User: The site I want a nanobody to cover is chemically mixed. Greasy side chains lie beside a lysine and a glutamate, with an aspartate further along. How can one surface bury the grease without leaving the charges unanswered? The target is a bacterial Imm33 domain-containing immunity protein, and these are the starting chains.
Target: MGSNNYKLKSQDIKELVPSMGYCYASDTITVDGMKVGYMYREIRDDNDDSGWRFLSGTETEEYVEDDTNSMFFEVNVIANYDPAIIPYLKMRVGTELERVEGTDTFQAVEPE
Starting nanobody: EVQLVESGGGLVQAGGSLRLSCVASGIDLENSVMAWYRQPPGNERDWVATILDDVTVYADSVKGRFTVSRDNAKNTLYLQMNSLEPEDTATYYCWDANHMIWGQGTLVTVSS

A model of the two together, with the target as the first chain:
């Protein structure tokens, strides 16, 4: 399904990471152009799923609960949108990271 | 057993160049995702550049001025920094994503 709303076109996507399957990403990143603010890796739905899920961190609960506000992509596509995520992509299932405000660095989400 | 050791930092005038090295022991850099981060005085650590295989990616603030490279025979990661600016003043760290380890850092001070 082609969407004219995506910020990057297929011709602009470079191979930055080897194939590691698909991920889900919020439209706030791919359509609205926001940086990844929150990323987590959950148990895969199938063998082609990397487990990675990407949010800008601006989403409301209602936004996230609506499946039409996100789409699946190859992980490499999201790496093109925000290359700052690349150092973390090999981290294990259960990883939950948030961007440190004002930087391109991520840190573990900690309970208080 | 596993270590990253940065070196090559120092005092340099604006417009100058430095080359940082990160020597690894106990690991094989060839198959690792490696990155450089920097921490300006009084600020958070921030991403600078990543190398994965032959692909390099850079933060916008350093594109065109910094080049990351790897010498697999010496198990060493390099950061060539050109056209340095006072805003580049920071402690620079290398990061190995596969083992999730940091080096000790090397201080770069850029004077105006």
């Amino acid at each position: 399904m082609g969407s004219n709303n995506y910020k990057l076109k297929s011709q602009d996507i470079k191979e930055l990471v080897p194939s590691m399957g698909y991920c889900y990403a919020s439209d706030t990143i791919t359509v609205d152009g926001m940086k990844v603010g929150y990323m987590y890796r959950e148990i895969r739905d199938d063998n082609d799923d990397s487990g990675w899920r990407f949010l800008s961190g601006t989403e409301t609960e209602e936004y996230v609960e609506d499946d039409t506000n996100s789409m699946f992509f190859e992980v490499n596509v999201i790496a093109n949108y925000d290359p700052a995520i690349i150092p973390y992509l090999k981290m294990r299932v259960g990883t939950e990271l948030e961007r440190v405000e004002g930087t391109d660095t991520f840190q573990a989400v900690e309970p208080e | 057993e596993v270590q990253l050791v940065e070196s090559g930092g120092g005092l340099v005038q604006a417009g100058g160049s430095l080359r940082l090295s990160c020597v690894a022991s106990g690991i094989d850099l060839e198959n690792s995702v490696m990155a450089w981060y920097r921490q300006p005085p009084g600020n958070e650590r921030d991403w600078v550049a990543t190398i994965l295989d032959d692909v390099t990616v850079y933060a916008d603030s350093v594109k065109g001025r910094f080049t990351v490279s790897r010498d697999n025979a010496k198990n060493t990661l390099y950061l060539q920094m050109n056209s340095l600016e006072p805003e580049d003043t920071a402690t620079y760290y290398c990061w190995d994503a596969n083992h999730m380890i940091w080096g000790q850092g090397t201080l770069v001070t850029v004077s105006s």

Expert: Number each chain sequentially from its first residue as shown, not by an antibody scheme. The target's greasy residues here are L16, V17, P18, P83, I86, P87 and M91; its charged ones include E15, K90 and D104. In the starting design, binder V33 (CDR1) touches K90, L52 and V55 (CDR2) cover the L16–P18 loop, and A97 and M100 (CDR3) meet P87 and M91. Framework residues Y37 to W47 hold the region around T105. Structures and outcomes alike are computed here; nothing has been measured.

User: Start with T50I. T50 is in CDR2, close to the target's I86 and P87. What does a greasier side chain do?

Expert: Predicted binding is weaker, so the starting design remains the best design so far. T50 makes only slight contact with I86 and P87, and with I50 the model finds no clear placement. Isoleucine should suit greasy neighbors, so the contacts don't explain the loss.

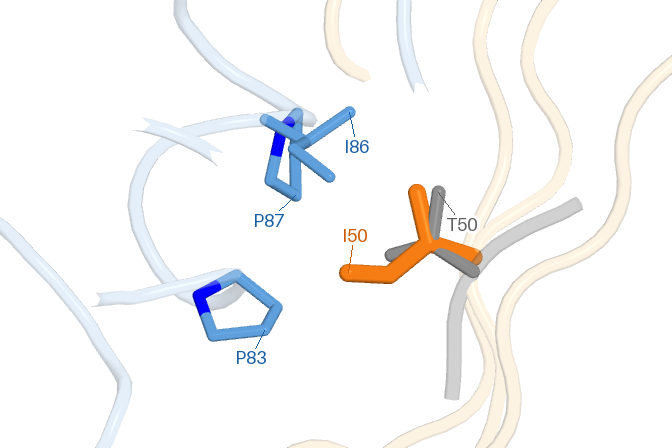
Binder T50I, with the old side chain in gray, the new one in orange and target residues P83, I86 and P87 in blue. Only one of the repeated predictions is pictured each time, with dashes for its possible hydrogen bonds; the text counts only contacts that most of the models share.

User: Next, N98E in CDR3. N98 lies near the target's K90, so this offers a negative charge to a positive one.

Expert: Predicted binding is essentially unchanged, and the substitution is not carried forward. N98 grazes K90, but E98 makes no lasting contact with the target, and neighboring A97 loses its touch on P87. The opposite charges probably gain little because they don't settle together in the model.

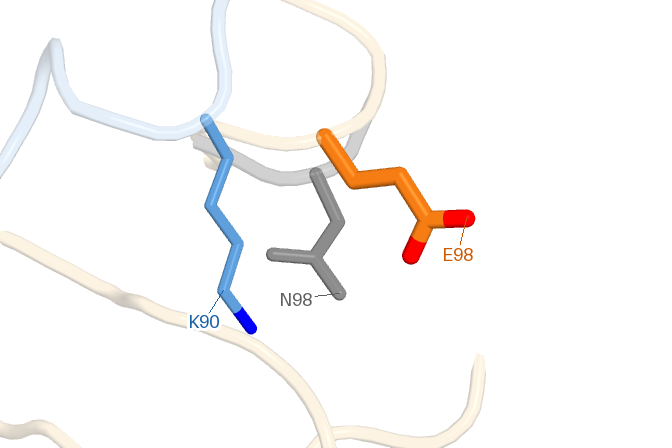
Binder N98E beside target residue K90.

User: Now V55R. V55 is at the CDR2 tip, resting on L16 of the target.

Expert: Predicted affinity increases, and V55R joins the best design so far. V55 touches only L16. R55 touches E15, L16 and V17, forms a salt bridge with E15 and hydrogen-bonds to its backbone. A97 loses P87, yet the design still scores above its parent. The likely reason is charge: arginine answers a glutamate that valine could not.

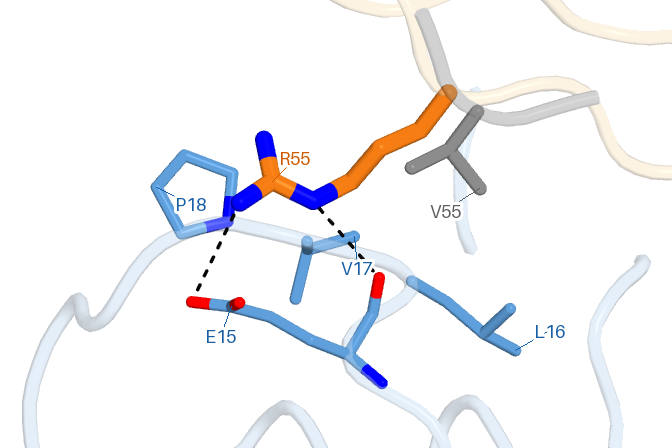
Binder V55R with target residues E15, L16, V17 and P18.

User: With R55 in place, what about N98H, again near K90?

Expert: It is predicted to be very harmful, and N98 stays. In this design N98 has no steady contact to lose, and H98 leaves the model without a convincing complex. Contacts offer no explanation here.

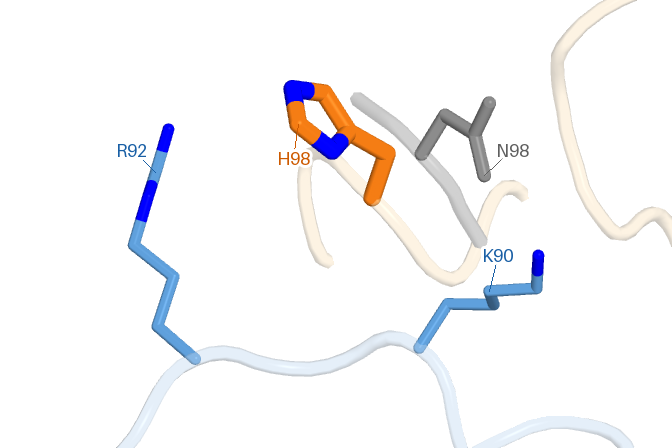
Binder N98H with target residues K90 and R92.

User: Then a pair: L52Y in CDR2, which faces P18, and M100Q in CDR3, which faces M91.

Expert: The pair scores above the best design so far and replaces it. L52 touches only P18, whereas Y52 reaches V17, P18, I86 and K90. Q100 keeps the contact with M91 that M100 had. Tyrosine's larger aromatic surface may account for the wider coverage, but the two substitutions came together, so the gain can't be assigned to either.

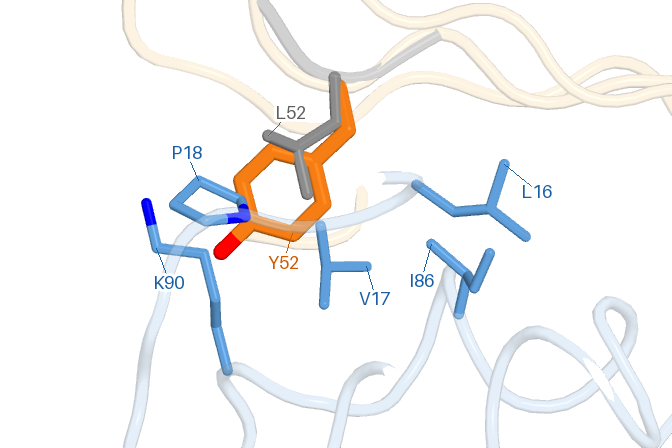
Binder L52Y with target residues L16, V17, P18, I86 and K90.

User: Another CDR2 pair: D53N, close to P18, and R55P, at the residue facing E15.

Expert: Predicted affinity decreases sharply, and neither substitution is kept. D53 has only a slight contact with P18, while R55 has its salt bridge and hydrogen bond to E15, plus contacts through P18. The model cannot place the altered loop with confidence. Proline has no charge to offer E15, a plausible cause, though D53N may contribute.

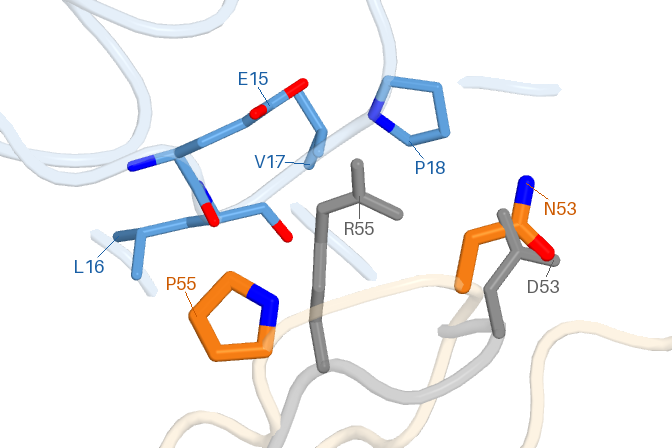
Binder R55P and D53N, laid onto the earlier design's pose, with target residues E15, L16, V17 and P18.

User: What does V33P do? V33 is in CDR1, against K90.

Expert: Predicted binding is much weaker, so V33 stays. Valine rests on K90; with P33 no dependable arrangement emerges. Proline restricts the backbone, which may disturb the loop, but the model doesn't show this directly.

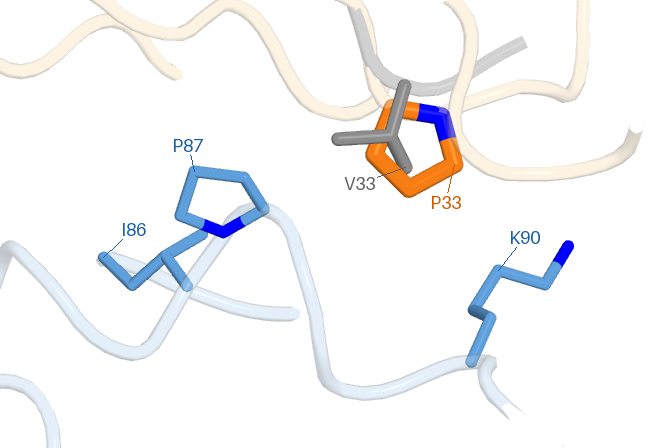
Binder V33P with target residues I86, P87 and K90.

User: Now two together: V33I in CDR1, and Y52V in CDR2, where Y52 spans V17, P18, I86 and K90.

Expert: Predicted binding is stronger, and both substitutions enter the best design so far. I33 keeps K90 and adds I86. V52 keeps only V17, but elsewhere Y37 and A97 gain contact with P87, and W95 hydrogen-bonds to the P87 backbone. R55 loses V17, and V57 loses I86. The extra greasy bulk at position 33 probably suits I86, though the pair's separate effects are unknown.

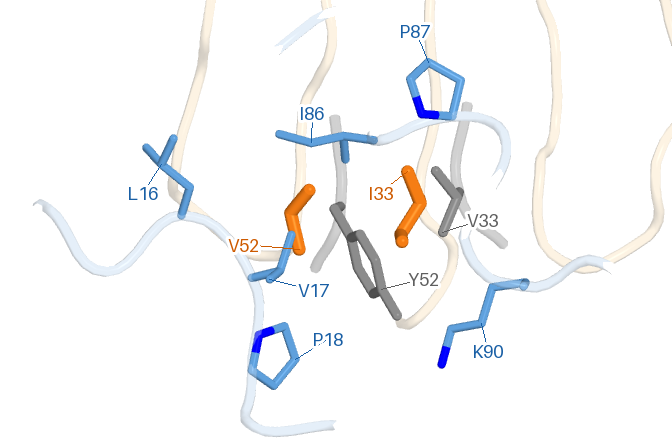
Binder Y52V and V33I with target residues L16, V17, P18, I86, P87 and K90.

User: Try I33T with R55I. One sits against I86 and K90, the other against E15 and L16.

Expert: The pair is predicted to be very harmful and is dropped. T33 only grazes K90 and no longer meets I86. I55 keeps L16 but gives up E15, including the hydrogen bond to its backbone. V52 and W95 also lose their contacts with V17 and M91. Less greasy surface at 33 and no charge at 55 both fit the loss, but this trial can't separate them.

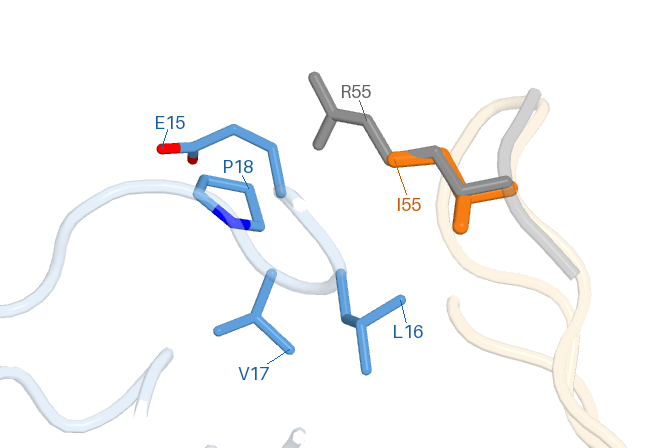
Binder R55I with target residues E15, L16, V17 and P18.

User: And R55I again, this time with A97S, where A97 touches P87?

Expert: This pair scores below the best design so far, though the drop is smaller than in the previous trial. I55 touches E15, L16 and V17 but lacks arginine's hydrogen bond. S97 trades its contact with P87 for a hydrogen bond to that residue's backbone. I33, E44 and T50 gain contacts, while V52 and W95 lose theirs. The missing charge opposite E15 is a reasonable suspect, but A97S may share the blame. Neither is kept.

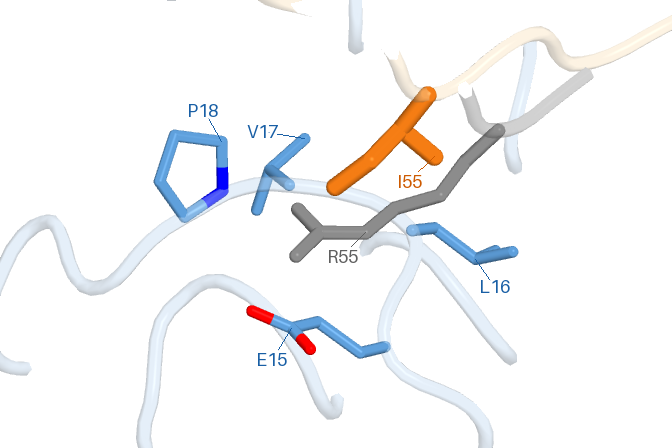
Binder R55I with target residues E15, L16, V17 and P18.

User: Take position 33 alone: I33A, next to I86 and K90.

Expert: Predicted affinity decreases sharply, and I33 stays. Isoleucine touches both I86 and K90; with A33 the model no longer commits to an interface. Because this is a single substitution, the loss belongs to it, and alanine's smaller greasy surface is the likely reason.

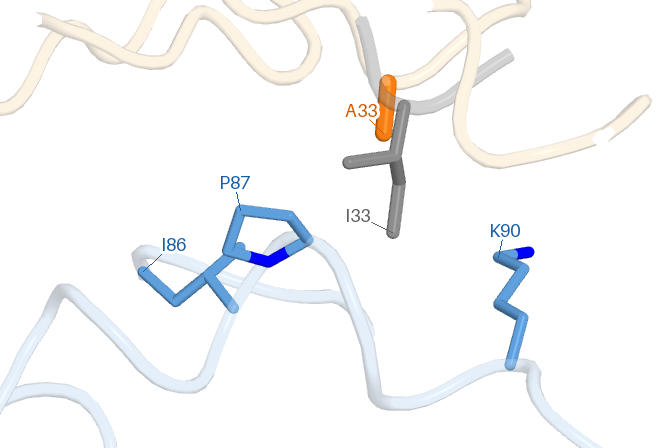
Binder I33A with target residues I86, P87 and K90.

User: Next, R55Y with V57L. Both are in CDR2: R55 meets E15 and L16, and V57 meets L16 and P83.

Expert: Predicted binding is much weaker, so both residues stay as they were. No reliable pose remains to show where Y55 or L57 would go. Tyrosine cannot supply arginine's positive charge to E15, which may matter, but the result doesn't separate that from the larger side chain at 57.

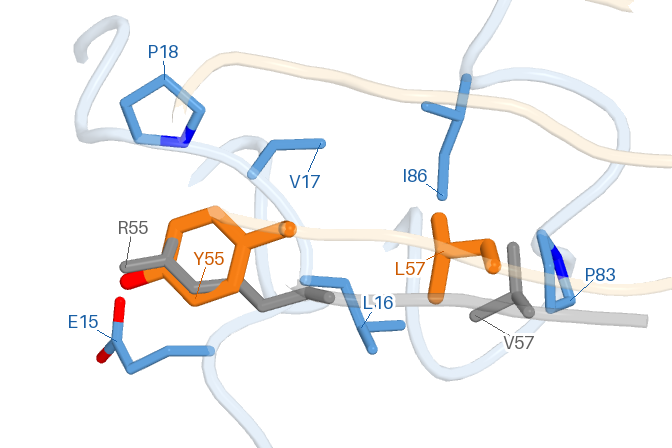
Binder R55Y and V57L with target residues E15, L16, V17, P18, P83 and I86.

User: What about charges at two places: I33E, by I86 and K90, and Q100K, by M91?

Expert: The pair is predicted to be very harmful, and it is rejected. I33 and Q100 both have contacts in the best design so far, but the model offers no trustworthy position for E33 or K100. A charged side chain is a poor match for greasy I86, even with K90 nearby, so E33 may be part of the problem. K100 could be too.

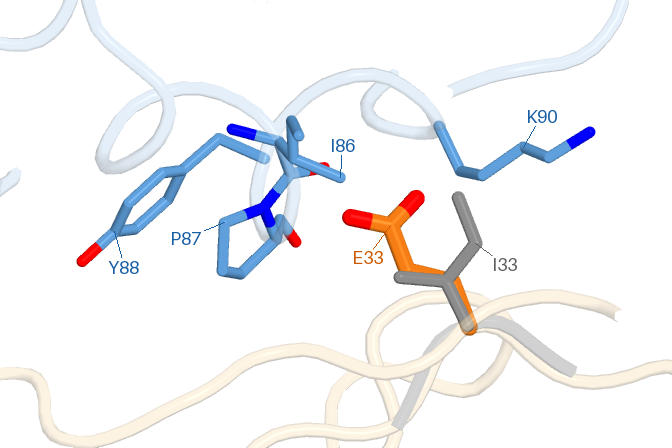
Binder I33E, laid onto the earlier design's pose, with target residues I86, P87, Y88 and K90.

User: A97W swaps a very small CDR3 residue for a very large one against P87.

Expert: It scores far below the best design so far, so A97 remains. Alanine touches P87, and the model cannot confidently dock the tryptophan version. Size is the simplest inference: there may be too little room for so large a side chain.

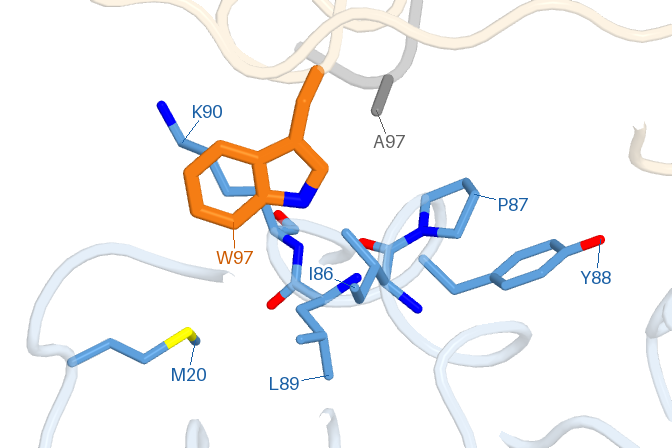
Binder A97W with target residues M20, I86, P87, Y88, L89 and K90.

User: Does R55L work? It is greasy like I55, but here it is the only substitution.

Expert: No, predicted binding is much reduced, and R55 stays. L55 still touches L16 but loses E15 and the hydrogen bond to its backbone. Contacts from I33 to I86 and from N98 to K90 disappear as well. With nothing else substituted, the loss follows from replacing R55, probably because leucine cannot answer E15's charge.

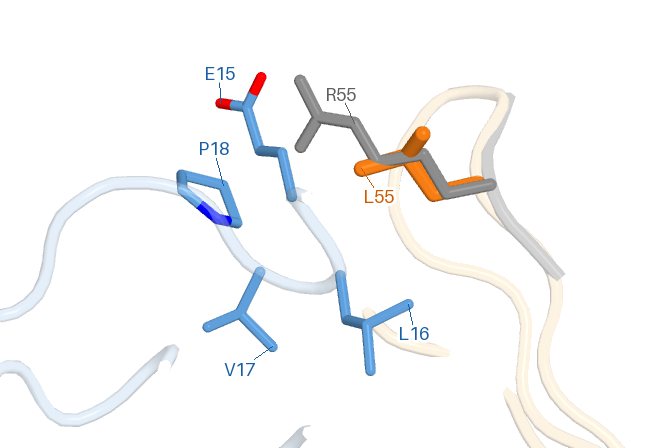
Binder R55L with target residues E15, L16, V17 and P18.

User: Then A35I in CDR1, near P87, with W95R in CDR3, where W95 meets P87 and M91.

Expert: Predicted affinity falls steeply, and neither is adopted. A35 touches P87; W95 touches M91 and hydrogen-bonds to the P87 backbone. The model gives no confident position for either replacement. Losing tryptophan's broad aromatic surface could be costly, but the bulkier residue at 35 could be as well.

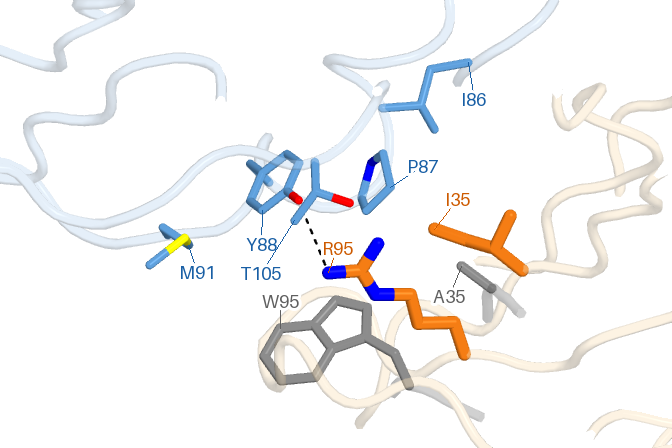
Binder W95R and A35I with target residues I86, P87, Y88, M91 and T105.

User: V52P, in CDR2 against V17?

Expert: It is predicted to be very harmful, so V52 stays. Valine's one contact is with V17, and P52 leaves the complex unresolved. Losing that single contact hardly explains so large a drop; proline's limits on the loop's backbone are a possible cause.

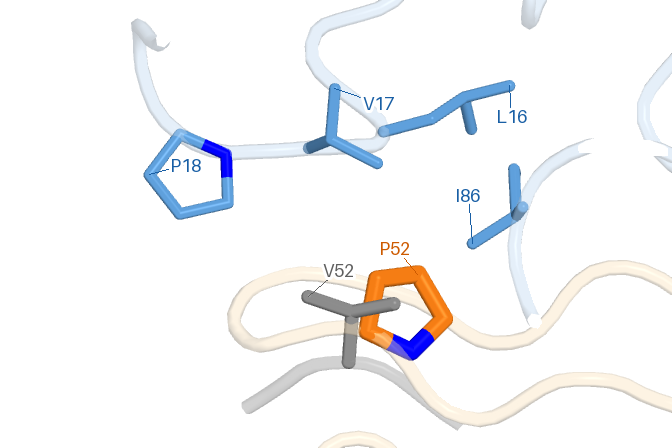
Binder V52P, laid onto the earlier design's pose, with target residues L16, V17, P18 and I86.

User: And N98L, now that N98 rests on K90?

Expert: Predicted binding is far weaker, and N98 is retained. The model finds no secure placement with L98. Leucine loses asparagine's polarity beside a charged lysine, which may contribute, but polarity alone is not enough at this position, since H98 also does badly.

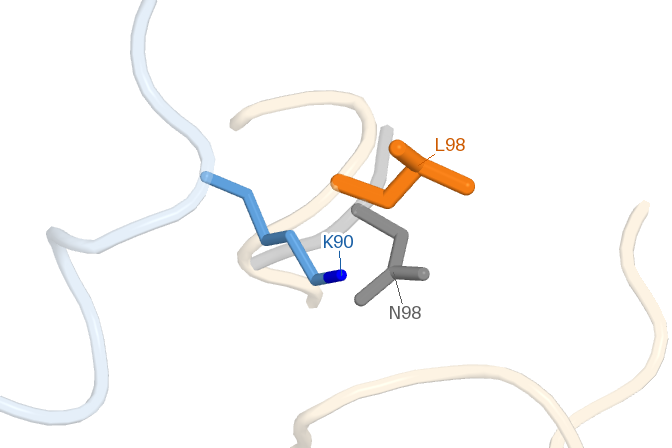
Binder N98L, laid onto the earlier design's pose, with target residue K90.

User: So which design comes out on top overall?

Expert: The one formed by V33I and Y52V. Compared with the start it carries V33I, L52V, V55R and M100Q, and its predicted binding is far stronger.
Final nanobody: EVQLVESGGGLVQAGGSLRLSCVASGIDLENSIMAWYRQPPGNERDWVATIVDDRTVYADSVKGRFTVSRDNAKNTLYLQMNSLEPEDTATYYCWDANHQIWGQGTLVTVSS

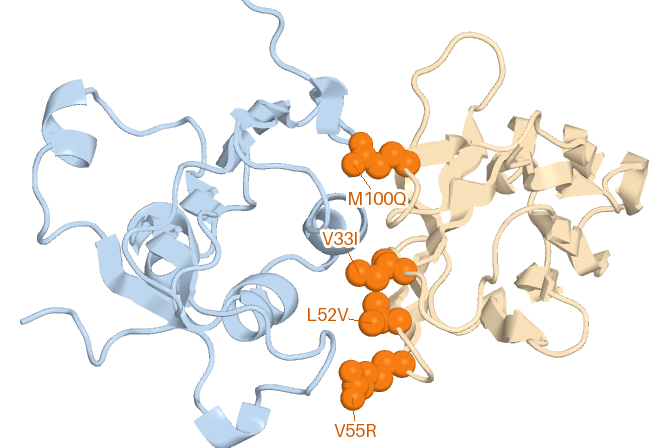
The whole final complex, with the target in pale blue, the binder in pale orange and the side chains that differ from the start as orange spheres.

User: What does this target want from a binder, then?

Expert: The predictions favor a greasy center with one well-placed positive charge. At 55 they favor arginine facing E15: V55R helps alone, R55L hurts alone, and isoleucine, proline and tyrosine all do worse in pairs. At 33 they favor a branched greasy side chain against I86 and K90. Valine serves and isoleucine is in the best design, while alanine and proline fail alone, and threonine and glutamate fail in pairs.

At 52, valine against V17 is in the best design and tyrosine is in an earlier improved one, but proline is disfavored. At 97, small alanine suits P87 and tryptophan is best avoided; serine is unresolved. Asparagine is the safest choice at 98: histidine and leucine do badly, and glutamate brought no gain in the starting design. Threonine is preferred to isoleucine at 50.

Some advice is less certain. W95 and A35 look worth keeping around P87 and M91, but they were changed only together. Q100 arrived in a successful pair, so its own value is unknown, as is the effect of V57L. The framework contacts from Y37 and E44 through W47 to Y88, V100 and the T103–T105 stretch were never varied. Keeping them is the cautious choice, although D46 sits near the like-charged D104.